The target is a DUF4406 domain-containing protein.

Target sequence: MNRIYIAGPMSGVPGLNYPEFNSVAKGLRELGYHVENPAENTPPTCGSWEGYMRLAVAQLVTCDEIHMLRGWRQSRGALVEHRLAVDLGLLVSGAPA

Starting antibody Fv, numbered sequentially along its heavy (H:) and light (L:) chains: VH: QVQLVQSGAEVKKPGASVKVSCKAFGYTFTDSVIHWVRQAPGQGLEWVGWINPYNGNTRYAQKFQGRVTMTRDTSISTAYMELSRLRSDDTAVYYCARHRLYEDSKFDSWGQGTMVTVSS VL: DIQMTQSPSSVSASVGDRVTIACQASQYYGGYANWYQQRPGKAPQLLIYADDNLQSGVPSRFSGSGSGTDFTLTINSLQPEDFATYYCQQMYAHRATFGGGTKLEIK

Modelled complex:
């Protein structure tokens, strides 16, 4: 199964990048992927960075690939997701490291 | 220094198969994906597919599905592309190219190319 | 799959000129463009990756940009060695799609 997770900057920016996550998800789905898009997640009850990361990691570990959005190197969450994806042997695509 | 060295030119008849090799030097072979790209005379570049030498996984362009097989031998750091049921429009230079895993999505090193001529 | 439409298909220019080559992707998915140079009889060589990053050893007269589905390669102050064919490429999930190429000829 071609499952792909989208990683990139989110936190600290209201509305910013949800349009980008959703646009990339749409494009990847049109190309035949089953997409795990964290912008579509129900927010965690706690609302904390750690709560969002736990949801993200749960999605990521089910995937075969990770797609990195522009600006991911400046995102604490995306750096964690990228490192985990590499350690788990996921295929990496998208913006440069 | 990274280098990809390909096998020599081939002349084949329609209906035959060809197997092109790509030997890697100067890096850990299993840490990078090998892509195959072809170029018909006077034409542009056309992606054929890739192989991940670590696990042998492959992905092929739809046009070549069912006719192409990519393999590797990690003991000699060599990737192979075999194209079957050859037609005259398969006449092209076939390149291998390196795509480093866990880095930028780019072809940072190319083989010298292998001319495959398919003629009656 | 994604189609890359590259323009112009050829251009004639003189040493010292500035040339801009364009590429457009058929759909947006957050992809980036790479650019390759191919001299006659040689394998392609990487020039620009991820829209605007210069590959090591590539002269600074080459630059790239990208926005949405529109990507450009610019060559400032052309040199004799720059007369070649140029290809844009988009990579997605290790799949590659190339533009049709732009042949840069000496005027």
């Amino acid at each position: 199964m071609n499952r792909i997770y989208i990683a990139g900057p989110m936190s600290g920016v209201p509305g910013l990048n949800y349009p980008e996550f959703n646009s990339v998800a749409k494009g990847l789905r049109e190309l035949g992927y089953h997409v795990e898009n964290p912008a579509e997640n129900t927010p965690p009850t706690c609302g904390s960075w750690e709560g969002y990361m736990r949801l993200a990691v749960a999605q990521l570990v089910t995937c075969d690939e990770i797609h990195m959005l522009r600006g991911w190197r400046q995102s604490r969450g995306a750096l964690v997701e990228h490192r985990l994806a590499v350690d788990l042997g996921l295929l990496v695509s998208g913006a440069p490291a | 220094q990274v280098q990809l060295v390909q096998s020599g030119a081939e002349v084949k008849k329609p209906g035959a198969s060809v197997k092109v090799s790509c030997k890697a030097f100067g890096y850990t072979f299993t840490d990078s994906v090998i892509h195959w790209v072809r170029q018909a005379p006077g034409q542009g570049l056309e992606w054929v597919g890739w192989i991940n030498p670590y696990n042998g996984n492959t992905r092929y362009a739809q046009k070549f599905q069912g006719r192409v097989t990519m393999t590797r031998d990690t003991s000699i750091s060599t990737a192979y592309m075999e194209l079957s049921r050859l037609r005259s429009d398969d006449t092209a230079v076939y390149y291998c190219a390196r795509h480093r895993l866990y880095e930028d999505s780019k072809f940072d090193s190319w083989g010298q190319g292998t001319m495959v001529t398919v003629s009656s | 799959d994604i189609q890359m439409t590259q323009s112009p298909s050829s251009v004639s220019a003189s040493v010292g000129d500035r040339v801009t080559i364009a590429c457009q992707a058929s759909q947006y998915y957050g992809g980036y463009a790479n650019w390759y140079q191919q001299r006659p009889g040689k394998a392609p060589q990487l020039l620009i990756y991820a829209d605007d990053n210069l590959q090591s050893g590539v002269p600074s007269r080459f630059s790239g940009s990208g926005s949405g589905t529109d990507f450009t390669l610019t060559i400032n102050s052309l040199q004799p060695e720059d007369f070649a064919t140029y290809y844009c490429q988009q990579m997605y999930a290790h799949r590659a799609t190339f533009g049709g190429g732009t042949k840069l000829e000496i005027k």

All structures and binding outcomes here are predictions about the interface, and none has been tested by experiment.

What does H:D104M do in CDR-H3, where the aspartate rests against the target's P96 and hydrogen bonds to the backbone of its A97?

Prediction: Computed binding goes down, and the starting design remains the reference, the best so far against which each new design is judged. The mutant has no reliably placed binding mode, so its contacts cannot explain the result. A long, nonpolar side chain may be hard to accommodate here.

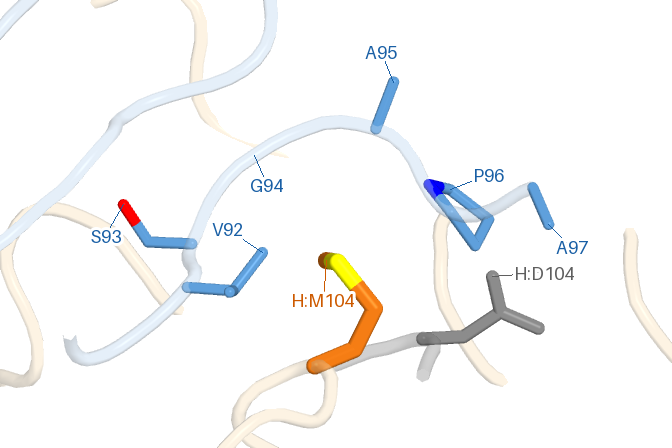
H:D104M beside target residues V92 to A97, with the old side chain gray, the new one orange and the target blue. These views use one predicted model apiece and draw its polar contacts as dashes; the text counts only contacts that most of the models share.

In CDR-L3, L:Y92 lies against the target's L31 and Y33. What happens when L:Y92F removes its hydroxyl?

Prediction: Computed binding goes up sharply, and this design becomes the reference. The phenylalanine contacts target V24, G27, L28, L31 and H67. Nearby, L:Y29 gives up target H67 and gains a hydrogen bond to E30, while L:R95 replaces L:I2 against target L31. Burying a hydroxyl without a partner is costly, so the plain ring probably settles more easily into this largely hydrophobic patch.

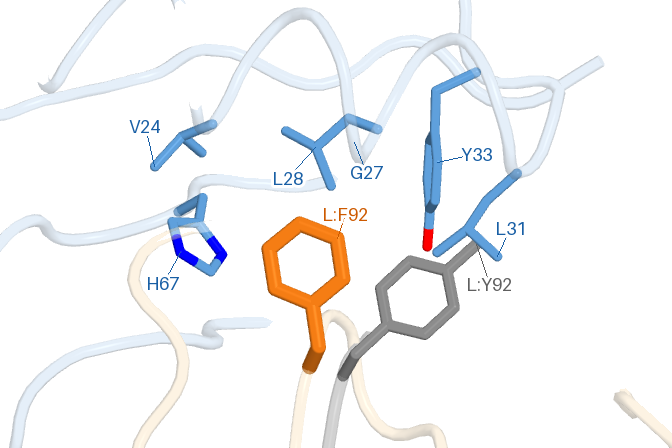
L:Y92F with target V24, G27, L28, L31, Y33 and H67.

H:S105 in CDR-H3 makes a hydrogen bond to the backbone of target G94. How does the longer, charged side chain of H:S105E fare?

Prediction: Computed binding goes up, and the mutation joins L:Y92F in the reference. The glutamate lies against target S93, while H:R59 loses its packing with target Y33, and L:Y32 with target G94. Greater reach along the target strand may help, though the contacts do not clearly account for the gain.

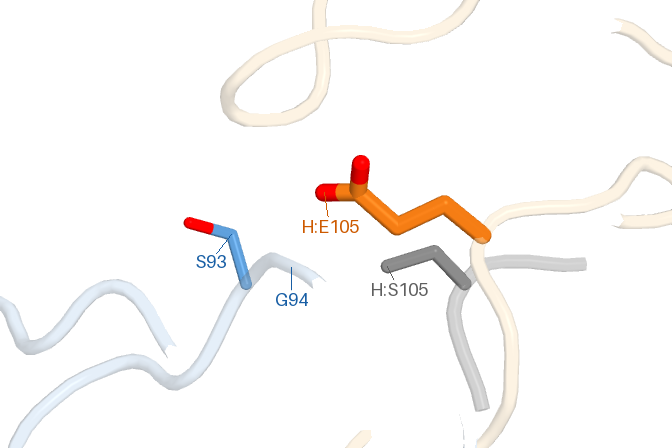
H:S105E next to target S93 and G94.

L:Y28 in CDR-L1 hydrogen bonds to target E20 and leans on both E20 and S23. What follows from L:Y28E?

Prediction: This design's computed binding goes down. The position keeps only a backbone hydrogen bond to target S23. Glutamate lacks both the ring and the hydroxyl donor, and its negative charge probably sits poorly near target E20.

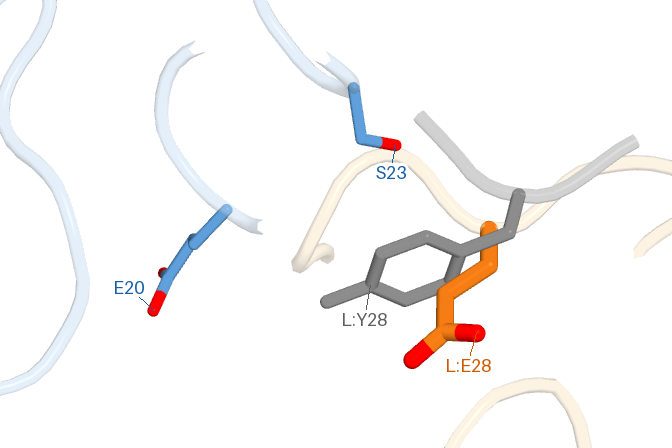
L:Y28E with target E20 and S23.

L:F92 nestles among target V24, G27, L28, L31 and H67. What if L:F92H puts a smaller, polar ring there?

Prediction: Computed binding goes down steeply, so phenylalanine stays. The histidine holds only target L31, and the changes spread: H:R59 loses a hydrogen bond to target Y33, and L:H94 and L:R95 lose contact with target S93 and L31, respectively. Aromaticity alone seems insufficient, probably because this patch offers the ring nitrogens little in exchange for leaving water.

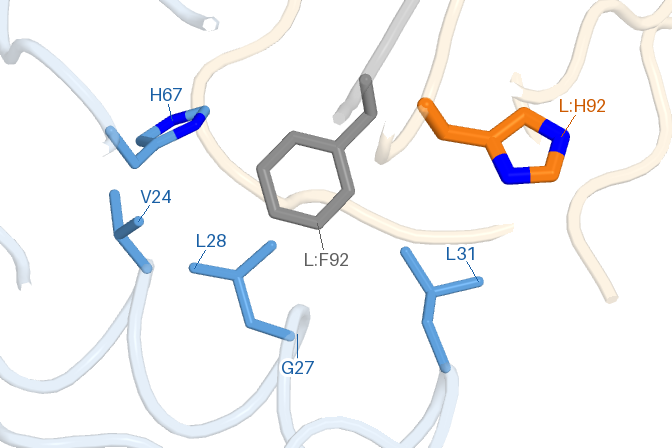
L:F92H among target V24, G27, L28, L31 and H67.

L:N53 in CDR-L2 has no lasting contact with the target. What is the effect of L:N53T?

Prediction: Computed binding is essentially unchanged, and the mutation is not carried forward. Threonine finds no consistent partner either, as one might expect when two small polar residues are exchanged outside the contact surface.

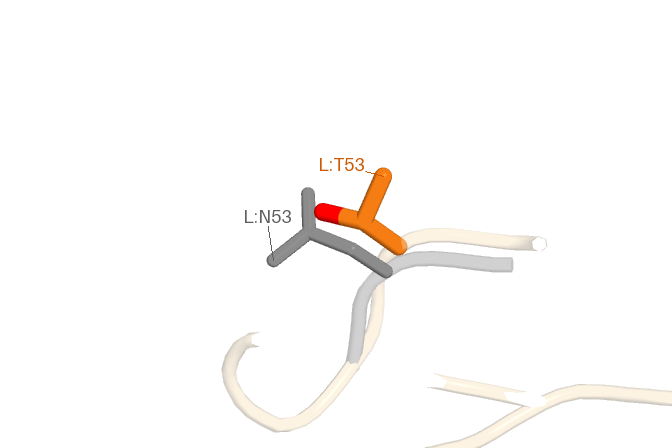
L:N53T, with no target residue close enough to be drawn.

L:G30 in CDR-L1 only grazes target E20 and V24. What comes of giving it a hydrophobic side chain with L:G30L?

Prediction: With leucine, computed binding goes down. The new side chain merely brushes target R70, and L:Y28 comes away from target S23. Glycine may allow a loop shape or a close approach that a larger residue disturbs.

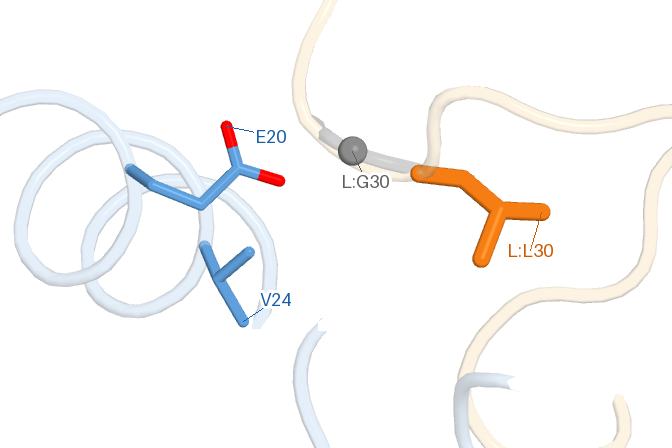
L:G30L near target E20 and V24.

Its neighbour L:Y29 covers G27 and E30 on the target helix and hydrogen bonds to E30. How does the interface respond to L:Y29G?

Prediction: Computed binding goes down. Glycine makes only faint contact with target V24 and G27, and L:Y28 loses its packing against target E20. L:Y32 regains target G94, but that apparently cannot make up for the missing ring and hydrogen bond.

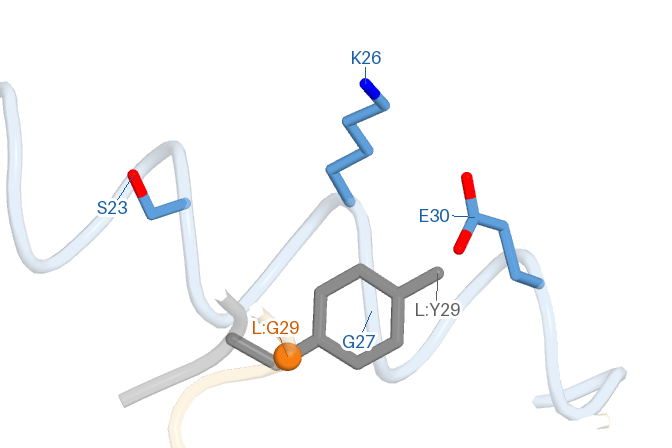
L:Y29G with target S23, K26, G27 and E30.

Take the same tyrosine, lying over target G27 and bonded to E30. What does L:Y29H do?

Prediction: Computed binding holds about level, and the reference keeps tyrosine. Histidine preserves both the contact with target G27 and the hydrogen bond to E30. Set beside the glycine result, this suggests that the position needs a flat side chain able to donate a hydrogen bond, and that either ring will serve.

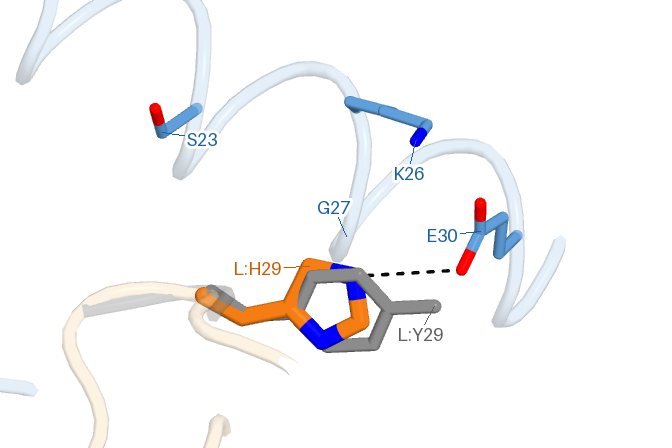
L:Y29H beside target S23, K26, G27 and E30.

What about an aromatic side chain at L:G30, where glycine skims target E20 and V24, through L:G30Y?

Prediction: Computed binding goes down. The tyrosine scarcely reaches target H67, while L:Y28 stops packing against target E20. As with leucine, added bulk earns little contact and costs a neighbour some, which suggests that this part of the loop is best left small.

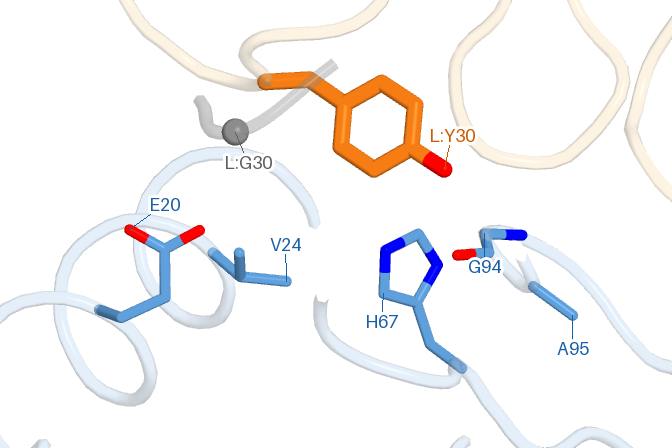
L:G30Y with target E20, V24, H67, G94 and A95.

L:Y28 sits against target S23 and the acidic E20, its hydrogen bond partner. What happens when L:Y28R brings in a positive charge?

Prediction: Arginine sends computed binding down. It makes only glancing contact with target S23 and forms no salt bridge with E20. Opposite charges help most when geometry brings them together, and this flexible side chain probably cannot hold the place that the ring occupies.

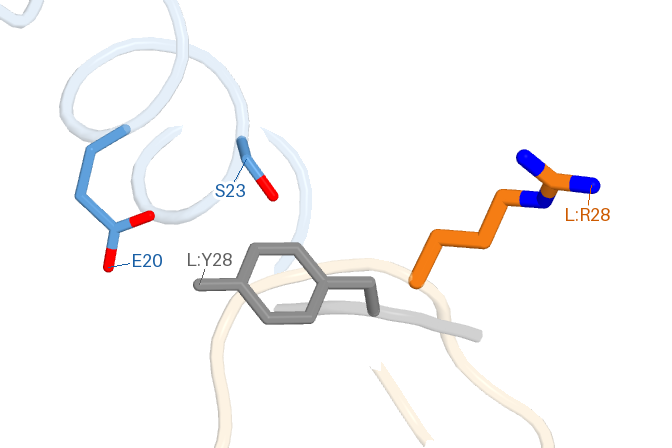
L:Y28R near target E20 and S23.

L:Y32 in CDR-L1 rests on the target's loop residues R70, A95 and P96. How does L:Y32E compare?

Prediction: Computed binding goes down. Glutamate does form a salt bridge with target R70 and still touches P96, but the A95 contact disappears, as does that between L:Y28 and target S23. The charge pair apparently repays less than the broad tyrosine ring provides, perhaps because both charges must shed water to meet.

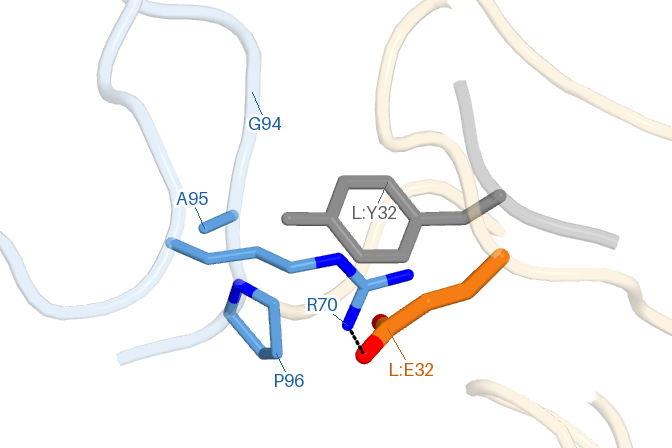
L:Y32E with target R70, G94, A95 and P96.

What does L:Y28K do, setting an amine on a flexible chain where tyrosine contacts target S23 and hydrogen bonds to E20?

Prediction: Here too, computed binding goes down. Lysine leaves just a backbone hydrogen bond to target S23. Glutamate, arginine and lysine all lose target E20, so the likely common cause is removal of the ring and its well-placed hydroxyl, whatever charge replaces them.

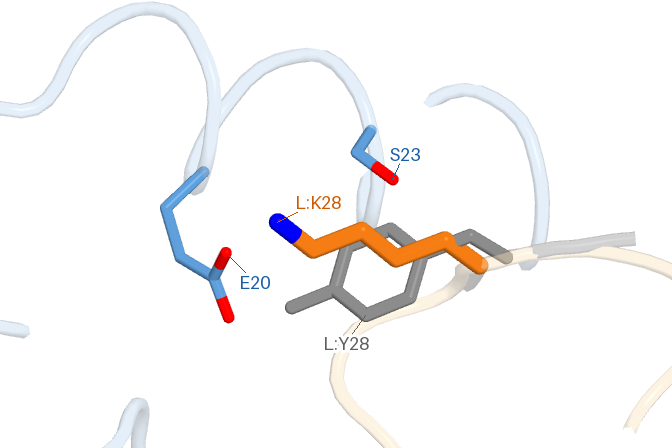
L:Y28K beside target E20 and S23.

L:F92 spans target V24, G27, L28, L31 and H67. What if L:F92I exchanges the ring for a branched hydrocarbon?

Prediction: Computed binding goes down. Isoleucine reaches only target L31, and L:H94 and L:R95 lose their packing with target S93 and L31. The drop is smaller than with histidine, which suggests that hydrophobicity helps but that filling this patch also takes phenylalanine's length and flat shape.

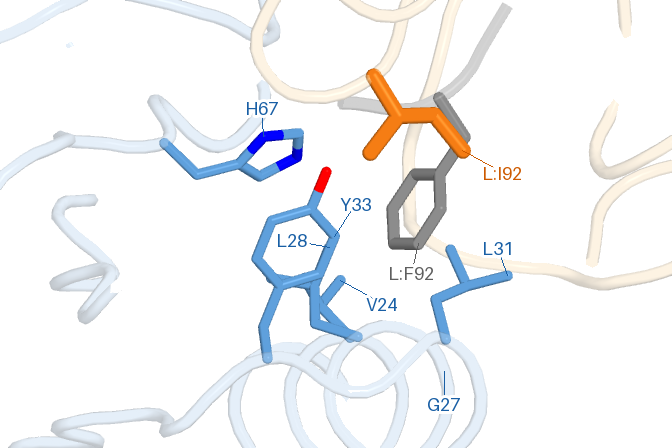
L:F92I among target V24, G27, L28, L31, Y33 and H67.

Next along CDR-L3, L:A93 presses against target Y33. What is the result of removing its methyl group with L:A93G?

Prediction: Without the methyl, computed binding goes down. A backbone hydrogen bond to target Y33 replaces the packing. The small nonpolar contact may be worth more than that bond, and glycine may also loosen the loop that carries L:F92.

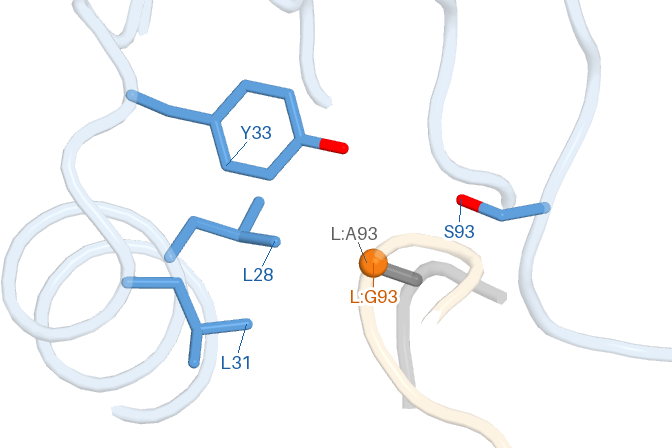
L:A93G with target L28, L31, Y33 and S93.

L:H94 in CDR-L3 lies along a target strand, touching L91 and S93 and hydrogen bonding to the backbone of V92. What does L:H94L change?

Prediction: Computed binding stays about the same, and histidine is retained. Leucine keeps the contacts with target L91 and S93 without the hydrogen bond. Covering the strand may be what matters most, or leucine's easier burial may offset the lost bond.

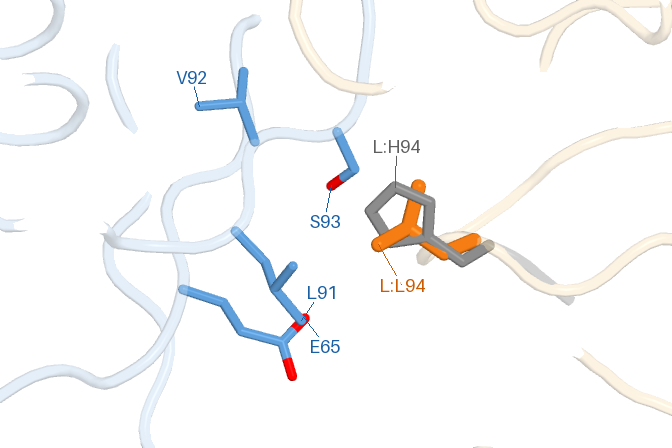
L:H94L beside target E65, L91, V92 and S93.

In the current reference, H:D104 rests against target P96. What happens when H:D104G takes the side chain away?

Prediction: Computed binding goes up, making this design the new reference. Glycine hardly touches target P96, but L:Y32 shifts its packing from target P96 to G94 and gains a hydrogen bond to the backbone of A95. Since methionine fares worse here and glycine better, extra room or flexibility probably lets the neighbouring light chain settle against the target's tail.

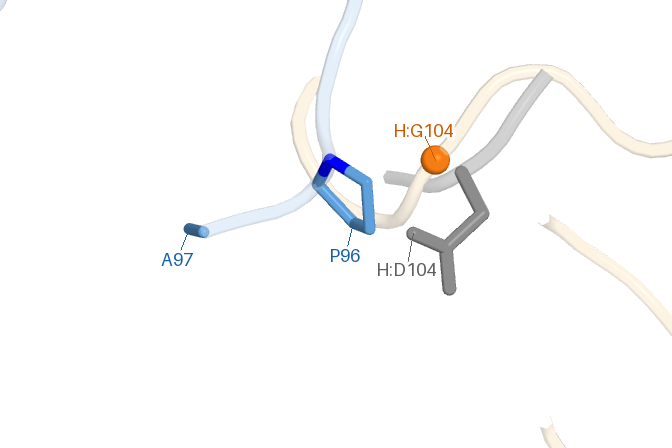
H:D104G next to target P96 and A97.

With that glycine in place, L:Y29 lies against target K26 and G27 and hydrogen bonds to E30. How does L:Y29H fare in this setting?

Prediction: There is no clear change in computed binding, so tyrosine stays. Histidine gives up target K26 but keeps G27 and the bond to E30, again suggesting that those are the interactions that count.

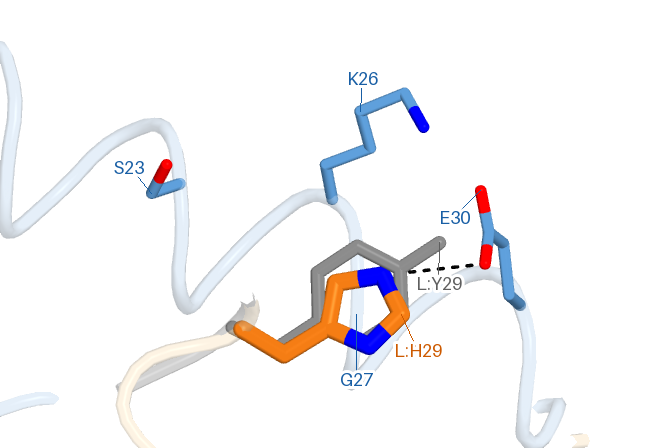
L:Y29H with target S23, K26, G27 and E30.

The best design overall combines L:Y92F, H:S105E and H:D104G. Its computed binding is far above that of the start, and its interface is predicted with confidence.

Final sequence: VH: QVQLVQSGAEVKKPGASVKVSCKAFGYTFTDSVIHWVRQAPGQGLEWVGWINPYNGNTRYAQKFQGRVTMTRDTSISTAYMELSRLRSDDTAVYYCARHRLYEGEKFDSWGQGTMVTVSS VL: DIQMTQSPSSVSASVGDRVTIACQASQYYGGYANWYQQRPGKAPQLLIYADDNLQSGVPSRFSGSGSGTDFTLTINSLQPEDFATYYCQQMFAHRATFGGGTKLEIK

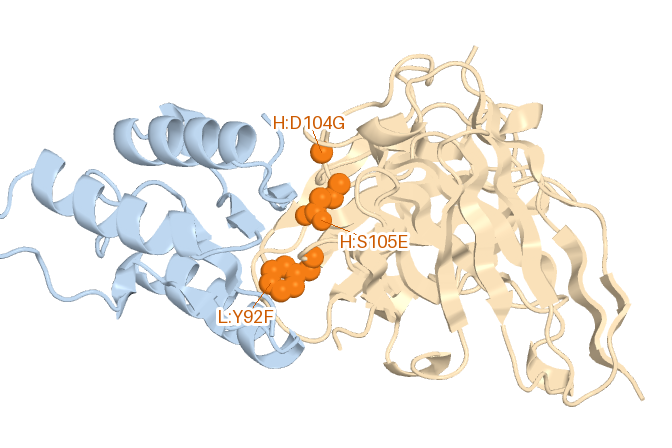
The whole final complex, with the target pale blue, the binder pale orange and the side chains that differ from the start as orange spheres.

What, then, does this target want from a binder? Above all, the predictions favor phenylalanine at L:92, against the patch formed by target V24, G27, L28, L31 and H67. Along the target helix they favor tyrosine at L:28 for E20, and tyrosine or histidine at L:29 for G27 and E30. Near the target's tail they favor tyrosine at L:32, glutamate at H:105 and glycine at H:104. Glycine suits L:30, alanine suits L:93, and L:94 accepts histidine or leucine.

The modelled interface also includes H:W50 and H:L101 against target L91, H:Y102 against target V86 and V92, and salt bridges from H:R59 to target E65 and from L:D51 to target R70, though no mutation tests their worth. The predictions argue against polar rings or a shorter branched chain at L:92, bulk at L:30 or H:104, and stripping the side chain from L:29 or L:93. They also disfavor trading the tyrosines at L:28 and L:32 for charged residues, even when the target offers an opposite charge nearby.